# Designing a minibinder for a Gottschalkiaceae protein

How can a binder cover greasy side chains while satisfying the charges beside them? This is the problem posed by our target, a nucleotide modification associated domain-containing protein from Gottschalkiaceae (the sequence may be one domain of it). Its largely helical site mixes aliphatic and aromatic residues with acids and bases, and burying a polar group without a partner costs energy. Every structure and binding outcome here is computed, not measured.

Target sequence: MIEFVEDSEEADNVYVDNNYTYVDNDKIRLHEGICKSLNHMYRAKNADYGDSFTKVREEYPNVVLIHLMEKIERLKTIDKNMTTKVDESREDTLKDIANYCIMELVEMQMENK

Starting binder, 87 residues: MKKARSLLLLVFFLAEDSYFSSSSVEEAAIDLILLKSVLKPFFDDEDYETMEKAINEILSLVKEAKSLEEFRELLKEKEKEYEEELE

In silico complex, binder last:
């Protein structure tokens, strides 16, 4: 019998009655898995890029914004052309956006070291 | 000349990212076309012309490349050409 036991930390959120509300433990698990996937993608890019993002950022502090705008335009194009094959391209584009945001946050934290 | 070197550093960084973000040369070409429109509001006309010229040359490389690997090789060669011309 699979029950709430596997998500004991989320048992606090099982409180309800007629007021019962699910905490979606699958979303927490998926969120964690996606973050791990993003880190894997970053490791591969870092092996090839080295310090290039950092060096470019020194000259063009807004470089992450340029990247994000490009990826957003691509996402808009994908959404206009909607088919099922577009879902994979859409997912890849969203992962790129997320990693550029994380890369900028990494640079900000490195500056604070 | 020093300013042109800096602008080209940015261009080649963004172009190499299109290689890493793409599954095909067609996809990389689309990214480079989008890059031109995205860059325009960030730079004055003179700087944009310098960057656009380089991006158009890179677009020619991606359209001639038979694979993403060949595109990356051509891109690295083009970047070296620019660095030598600006030295």
């Amino acid at each position: 019998m699979i029950e709430f036991v596997e998500d004991s930390e989320e048992a606090d959120n099982v409180y309800v009655d007629n007021n019962y509300t699910y905490v979606d433990n699958d979303k927490i698990r998926l969120h964690e898995g996606i973050c791990k996937s993003l880190n894997h993608m970053y490791r591969a890019k870092n092996a090839d890029y080295g310090d290039s993002f950092t060096k470019v950022r020194e000259e063009y502090p807004n470089v992450v914004l340029i990247h994000l705008m490009e990826k957003i335009e691509r996402l808009k194009t994908i959404d206009k052309n909607m088919t099922t094959k577009v879902d994979e391209s859409r997912e890849d584009t969203l992962k790129d956006i997320a990693n550029y945001c994380i890369m900028e946050l990494v640079e900000m934290q490195m500056e604070n070291k | 000349m020093k300013k042109a070197r800096s602008l080209l550093l940015l261009v080649f960084f963004l172009a190499e990212d299109s290689y890493f973000s793409s599954s095909s040369v067609e996809e990389a070409a689309i990214d480079l076309i989008l890059l031109k429109s995205v860059l325009k509001p960030f730079f004055d006309d003179e700087d944009y012309e310098t960057m656009e010229k380089a991006i158009n040359e890179i677009l020619s490389l991606v359209k001639e490349a038979k694979s993403l690997e060949e595109f990356r090789e051509l891109l690295k060669e083009k970047e070296k050409e620019y660095e030598e011309e600006l030295e």

The binder meets the site mainly through helices 1 and 2. Mutations always refer to the binder. Each design is made from, and compared with, the best so far, called the working design.

## Design 1: F20K and L39V

F20, in helix 1, rests against target D48 and Y49, while L39, in helix 2, packs against target I66. Predicted affinity falls. K20 keeps both neighbors and forms a salt bridge with D48, but V39 hardly reaches I66. Lost packing may outweigh the new charge pair, although the two effects cannot be separated.

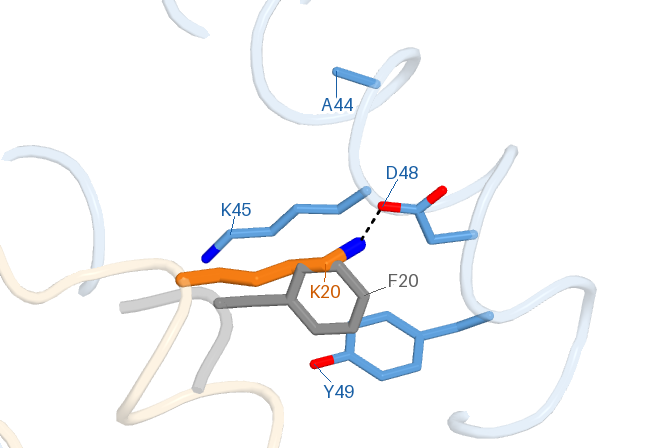
F20K beside target A44, K45, D48 and Y49, with the old side chain gray, the new one orange and target residues blue. The close-ups each come from a single predicted structure, whose polar contacts are dashed; the discussion ignores those that don't recur across predictions.

## Design 2: L39Q

Here only the leucine against target I66 changes. The result is a large predicted loss, and no reliable binding arrangement emerges. A polar amide is probably a poor partner for isoleucine's hydrocarbon surface.

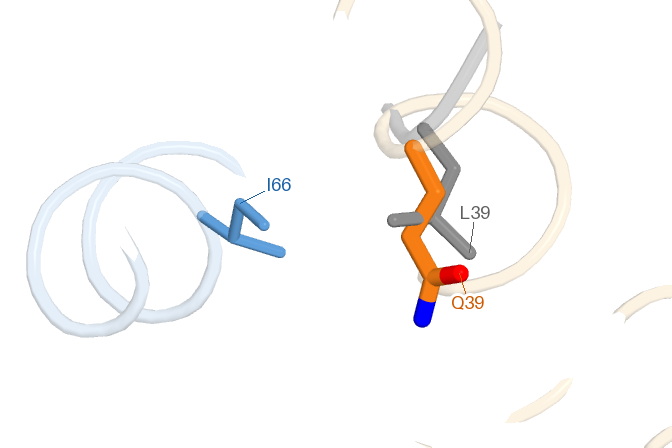
L39Q with target I66.

## Design 3: E27Y and F42W

In helix 2, E27 forms a salt bridge with target R74, and F42 covers target L65, I66 and M69. The pair is predicted to be deleterious. Y27 still lies against R74 but cannot pair with its charge, while W42 keeps the old contacts and adds target N62. Either the missing salt bridge or the bulkier ring could be responsible.

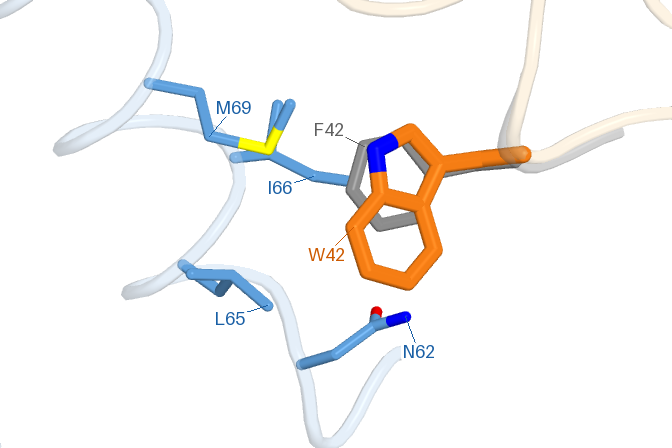
F42W among target N62, L65, I66 and M69.

## Design 4: L7Y, F42V and F43Y

L7 in helix 1 and F43 in a loop both touch target Y60, while F42 covers target L65, I66 and M69. Predicted affinity falls sharply. The complex cannot be modelled with confidence, so any explanation is tentative, but disturbing several neighboring nonpolar contacts may be too much.

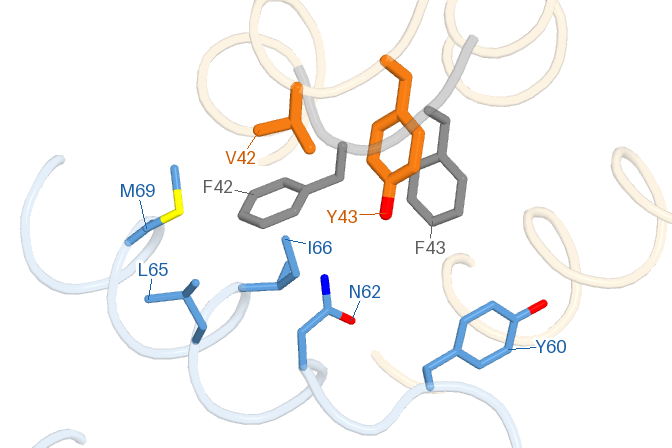
F42V and F43Y with target Y60, N62, L65, I66 and M69.

## Design 5: S23R

S23 sits in a loop without a consistent target partner. The mutation is predicted to be neutral and is not kept. R23 forms salt bridges with target E88 and D92, but such peripheral pairs may barely repay the cost of displacing water and ordering a flexible side chain.

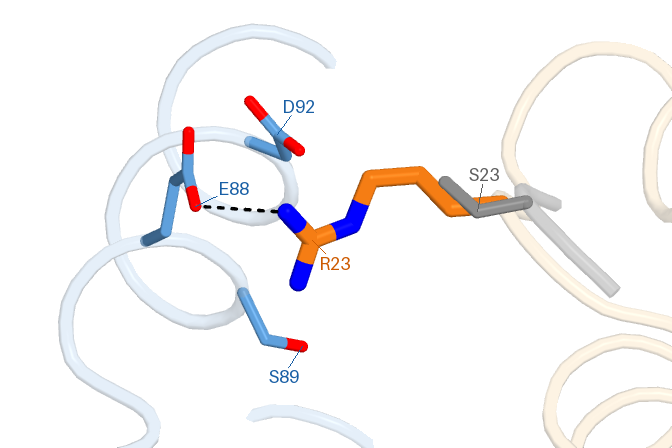
S23R near target E88, S89 and D92.

## Design 6: F43M

The loop residue F43 leans on target Y60. Methionine brings a predicted loss, with no dependable placement of the binder. A flexible chain may be a poor substitute for a rigid ring beside this tyrosine.

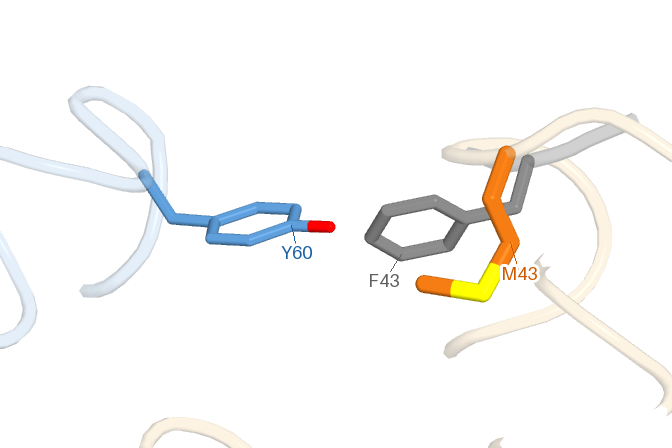
F43M with target Y60.

## Design 7: F13Y

F13, in helix 1, nestles among target S52, F53, V56, V63 and H67. Adding a hydroxyl gives a large predicted gain, and this becomes the working design. Y13 retains those neighbors, hydrogen-bonds to H67, and adds packing and a backbone hydrogen bond with target Y49. Tyrosine likely suits this pocket because it preserves the ring while offering histidine a polar partner. The gain comes despite some lost contacts, including binder D17's salt bridge with target K71.

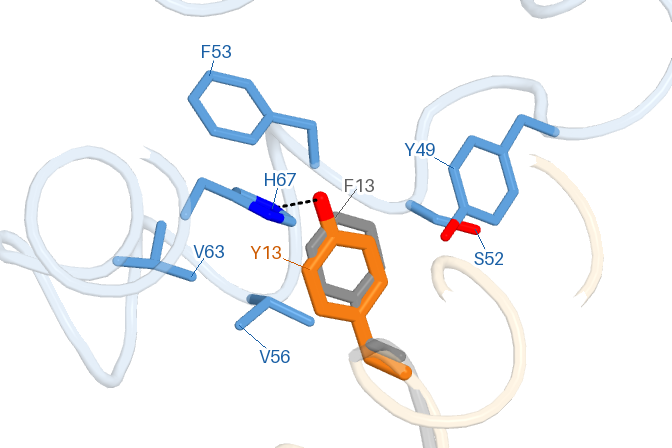
F13Y among target Y49, S52, F53, V56, V63 and H67.

## Design 8: L34P, L35I and F42V

Along helix 2, L34 packs against target E73 and R74, L35 grazes target I66 and E70, and F42 covers target L65, I66 and M69. Together the mutations are predicted to be strongly deleterious. P34 retains only E73, V42 only M69, and I35 has no lasting contact. Reduced coverage and proline's tendency to disrupt helices could both contribute.

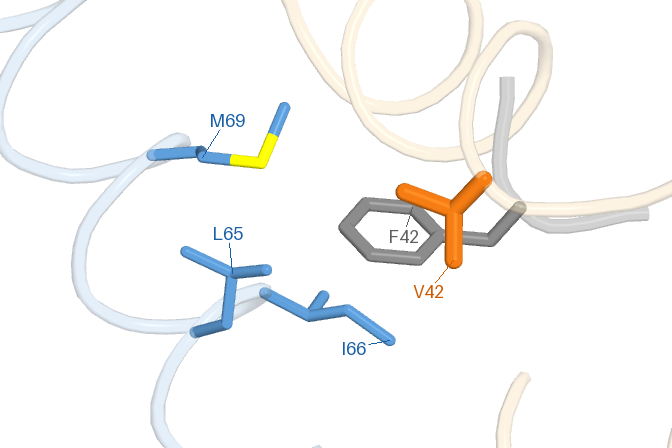
F42V with target L65, I66 and M69.

## Design 9: S6L, L9E and L10M

In helix 1, S6 hydrogen-bonds to target E59 and Y60, L9 brushes target V56 and E59, and L10 rests on Y60. Predicted affinity drops. M10 extends to target V63 and I66, but binder Y13 loses V63, and E9 finds no partner. L6 packs against E59 and Y60 but keeps only the backbone hydrogen bond. Losing serine's hydroxyl is one plausible cause.

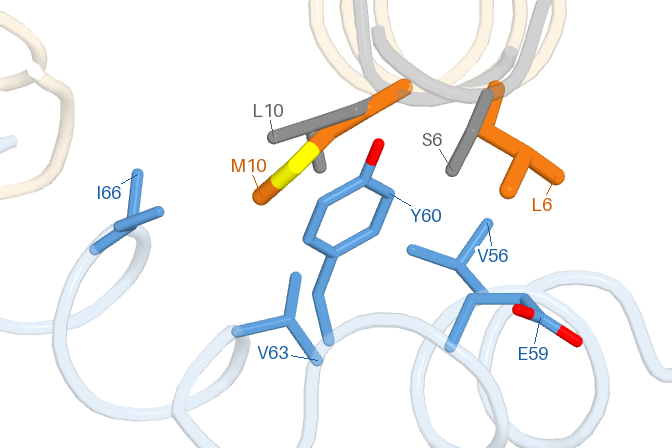
L10M and S6L with target V56, E59, Y60, V63 and I66.

## Design 10: L14A

L14 projects from helix 1 onto target I66. Trimming it causes a large predicted loss. A14 only skims target H67 and E70, and binder S6 loses its hydrogen bonds to target E59 and Y60. Leucine probably both covers I66 and helps seat the helix.

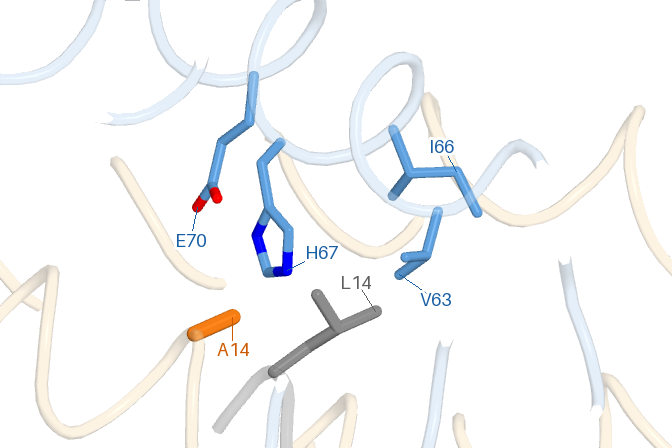
L14A with target V63, I66, H67 and E70.

## Design 11: L9R

L9 makes only glancing contact with target V56 and E59. Predicted affinity is essentially unchanged, so leucine stays. R9 forms a salt bridge with E59, while binder Y13 loses its packing against target V63. These effects may cancel, or this edge position may matter little.

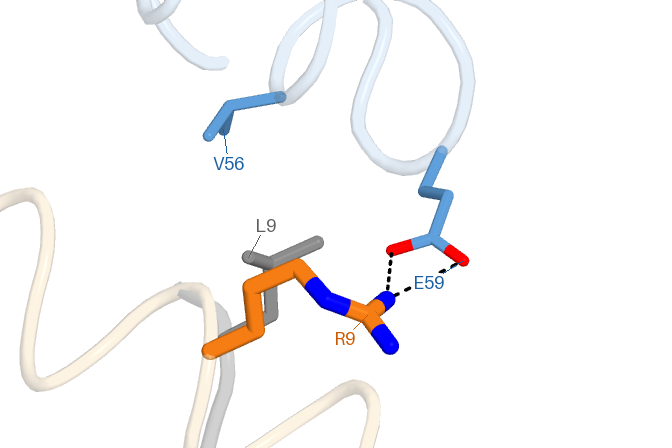
L9R near target V56 and E59.

## Design 12: D31S and L34I

In helix 2, D31 pairs with target R74 but also lies close to the negative charge of target E70. L34 touches target E73 and R74. The combination is predicted to be beneficial and becomes the working design. S31 hydrogen-bonds to E70, and I34 adds E70 to its packing partners. Replacing repulsion with a hydrogen bond may be worth a salt bridge, though neither mutation is tested alone.

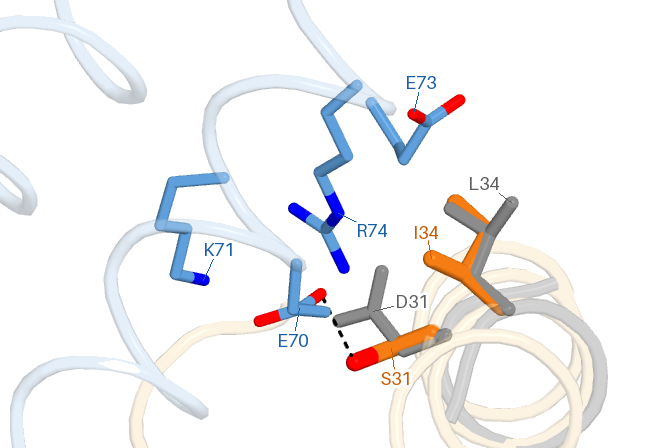
L34I and D31S with target E70, K71, E73 and R74.

## Design 13: F20Y

F20 lies against target D48 and Y49. Tyrosine is predicted to be neutral and is not adopted here. Y20 packs in the same way, and its hydroxyl finds no target partner, which may explain the indifference. Binder R72 also loses a salt bridge with D48.

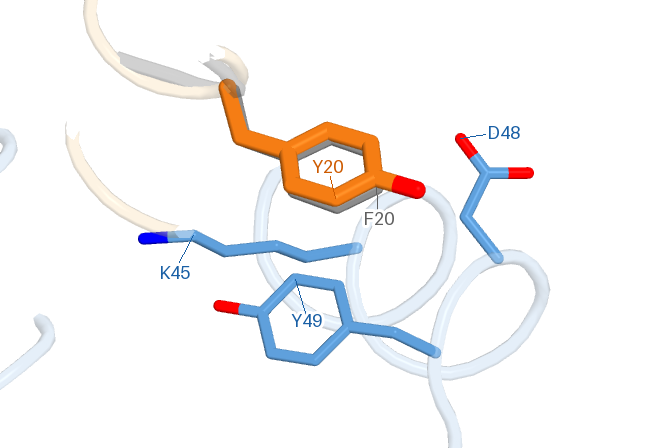
F20Y beside target K45, D48 and Y49.

## Design 14: I30E

I30, in helix 2, has no persistent contact with the target. There is no clear predicted gain or loss, and isoleucine remains. E30 forms a salt bridge with target R74, perhaps a redundant one, since binder E27 already pairs with that arginine.

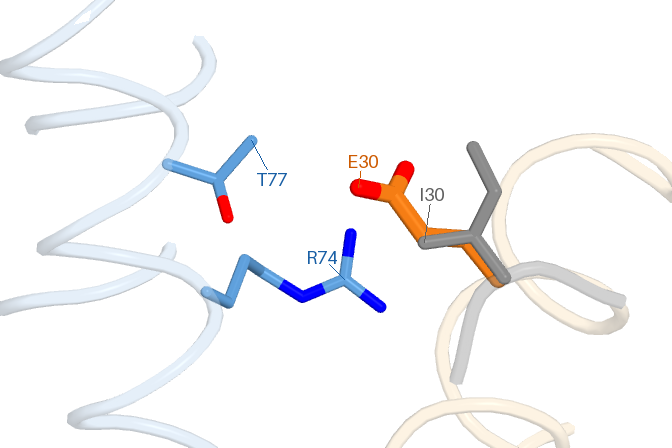
I30E near target R74 and T77.

## Design 15: L7W, L10Y and V38M

L7 makes a backbone hydrogen bond with target Y60, L10 packs against that tyrosine, and V38 in helix 2 touches target I66 and M69. Predicted affinity falls steeply, and the binder's position becomes uncertain. All three replacements are larger, so crowding is possible, but no single mutation can be blamed.

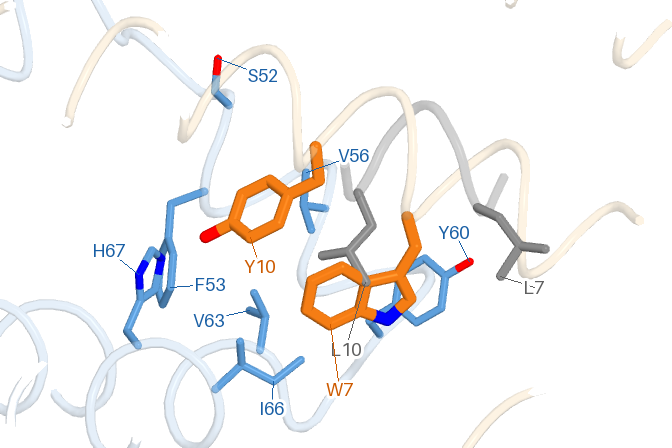
L10Y and L7W, laid onto the earlier design's pose, with target S52, F53, V56, Y60, V63, I66 and H67.

## Design 16: L39G

L39 again starts against target I66. Removing its side chain is predicted to be strongly deleterious. G39 makes no stable contact, binder V38 also loses I66, and binder S6 loses its hydrogen bonds to target Y60. Glycine may loosen the helix too. Taken with the valine and glutamine designs, this suggests a need for a nonpolar side chain with leucine's reach.

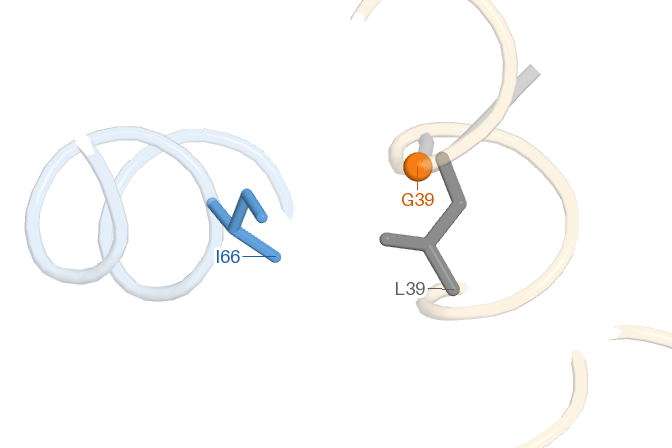
L39G with target I66.

## Design 17: D17N, F20Y and S21E

In helix 1, D17 forms a salt bridge with target K45, hydrogen-bonds to target Y49 and Y100, and touches target H67. F20 rests on target D48 and Y49, while S21 lies loosely near target K45, K71, R74, D96 and Y100. Predicted affinity rises, making this the working design.

E21 forms salt bridges with K45 and K71 and a hydrogen bond with Y100, despite the nearby target acids E70 and D96. N17 hydrogen-bonds to K45 and Y100, Y20 to the backbone of K45, and binder E16 gains a hydrogen bond to Y49. Moving the negative charge from position 17 to 21 may serve the lysines better. F20Y alone was predicted to be neutral, so the gain probably involves the other mutations, but their shares are unknown.

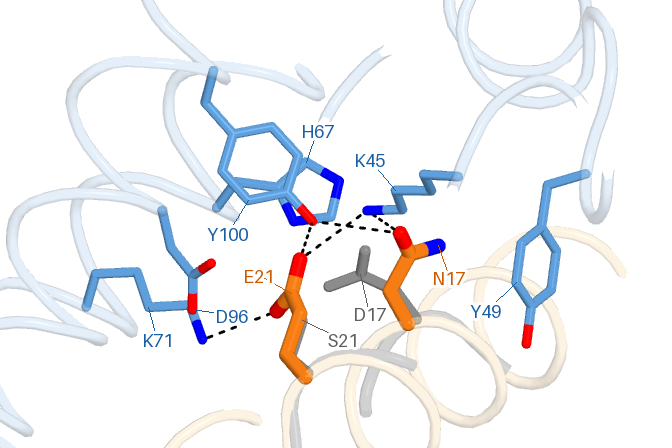
S21E and D17N with target K45, Y49, H67, K71, D96 and Y100.

## Design 18: S60E

Binder S60, in helix 3, lies away from the interface. Predicted affinity holds level, and serine is retained. E60 makes no regular target contact either, which likely explains the result.

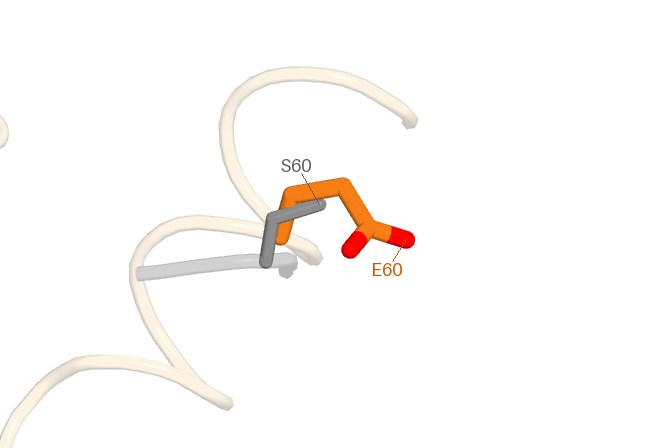
S60E, with no target residue close enough to be drawn.

## Design 19: S23R and I30E

Loop residue S23 has no settled partner, and I30 only grazes target R74. The pair is predicted to be neutral, as each was separately, and is not kept. R23 forms a salt bridge with target E88 and touches target S89, while E30 hardly engages R74. Peripheral charges again appear to add little.

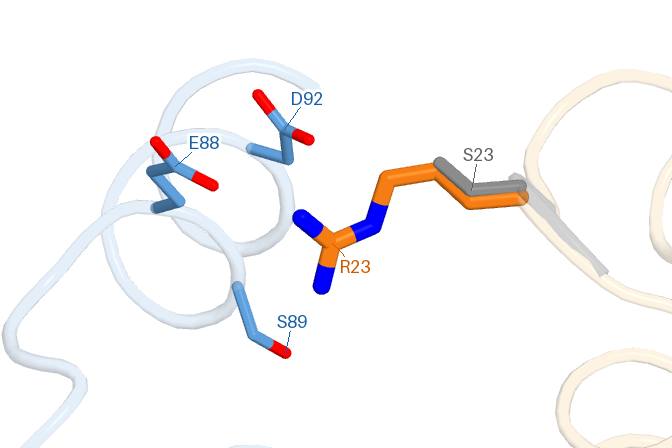
S23R near target E88, S89 and D92.

## What the target wants from a binder

The overall best is design 17, carrying F13Y, D17N, F20Y, S21E, D31S and L34I. Its interface is modelled with confidence, and it shows a large predicted gain over the start.

Final binder: MKKARSLLLLVFYLAENSYYESSSVEEAAISLIILKSVLKPFFDDEDYETMEKAINEILSLVKEAKSLEEFRELLKEKEKEYEEELE

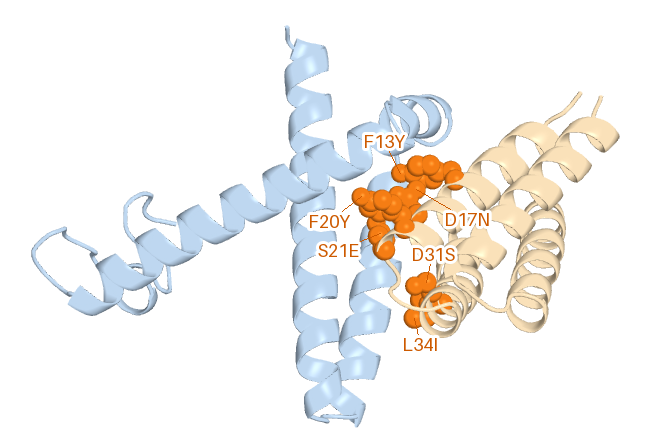
The final complex, with the target pale blue, the binder pale orange and side chains that differ from the start as orange spheres.

The predictions favor a nonpolar core around target I66, with leucines at binder positions 14 and 39, supported by V38 and F42. At target Y60 they favor keeping binder F43 and, less certainly, the hydroxyl of S6 and the leucines at 7 and 10. The clearest single gain comes from tyrosine at binder position 13, whose ring fills a mostly nonpolar pocket and which hydrogen-bonds to target H67.

Around this core, the predictions favor polar groups matched to their surroundings. Binder N17, Y20 and E21 work as a set around target K45, K71 and Y100. Binder S31, together with I34, suits target E70, while binder E27 supplies a charge partner for target R74.

The predictions argue against shrinking the leucines that cover I66, placing a polar group at position 39, or trading F43's ring for methionine. Proline in helix 2 and several bulky replacements at once are also suspect, though seen only in combinations. Extra salt bridges from binder positions 9, 23 or 30 bring no predicted gain.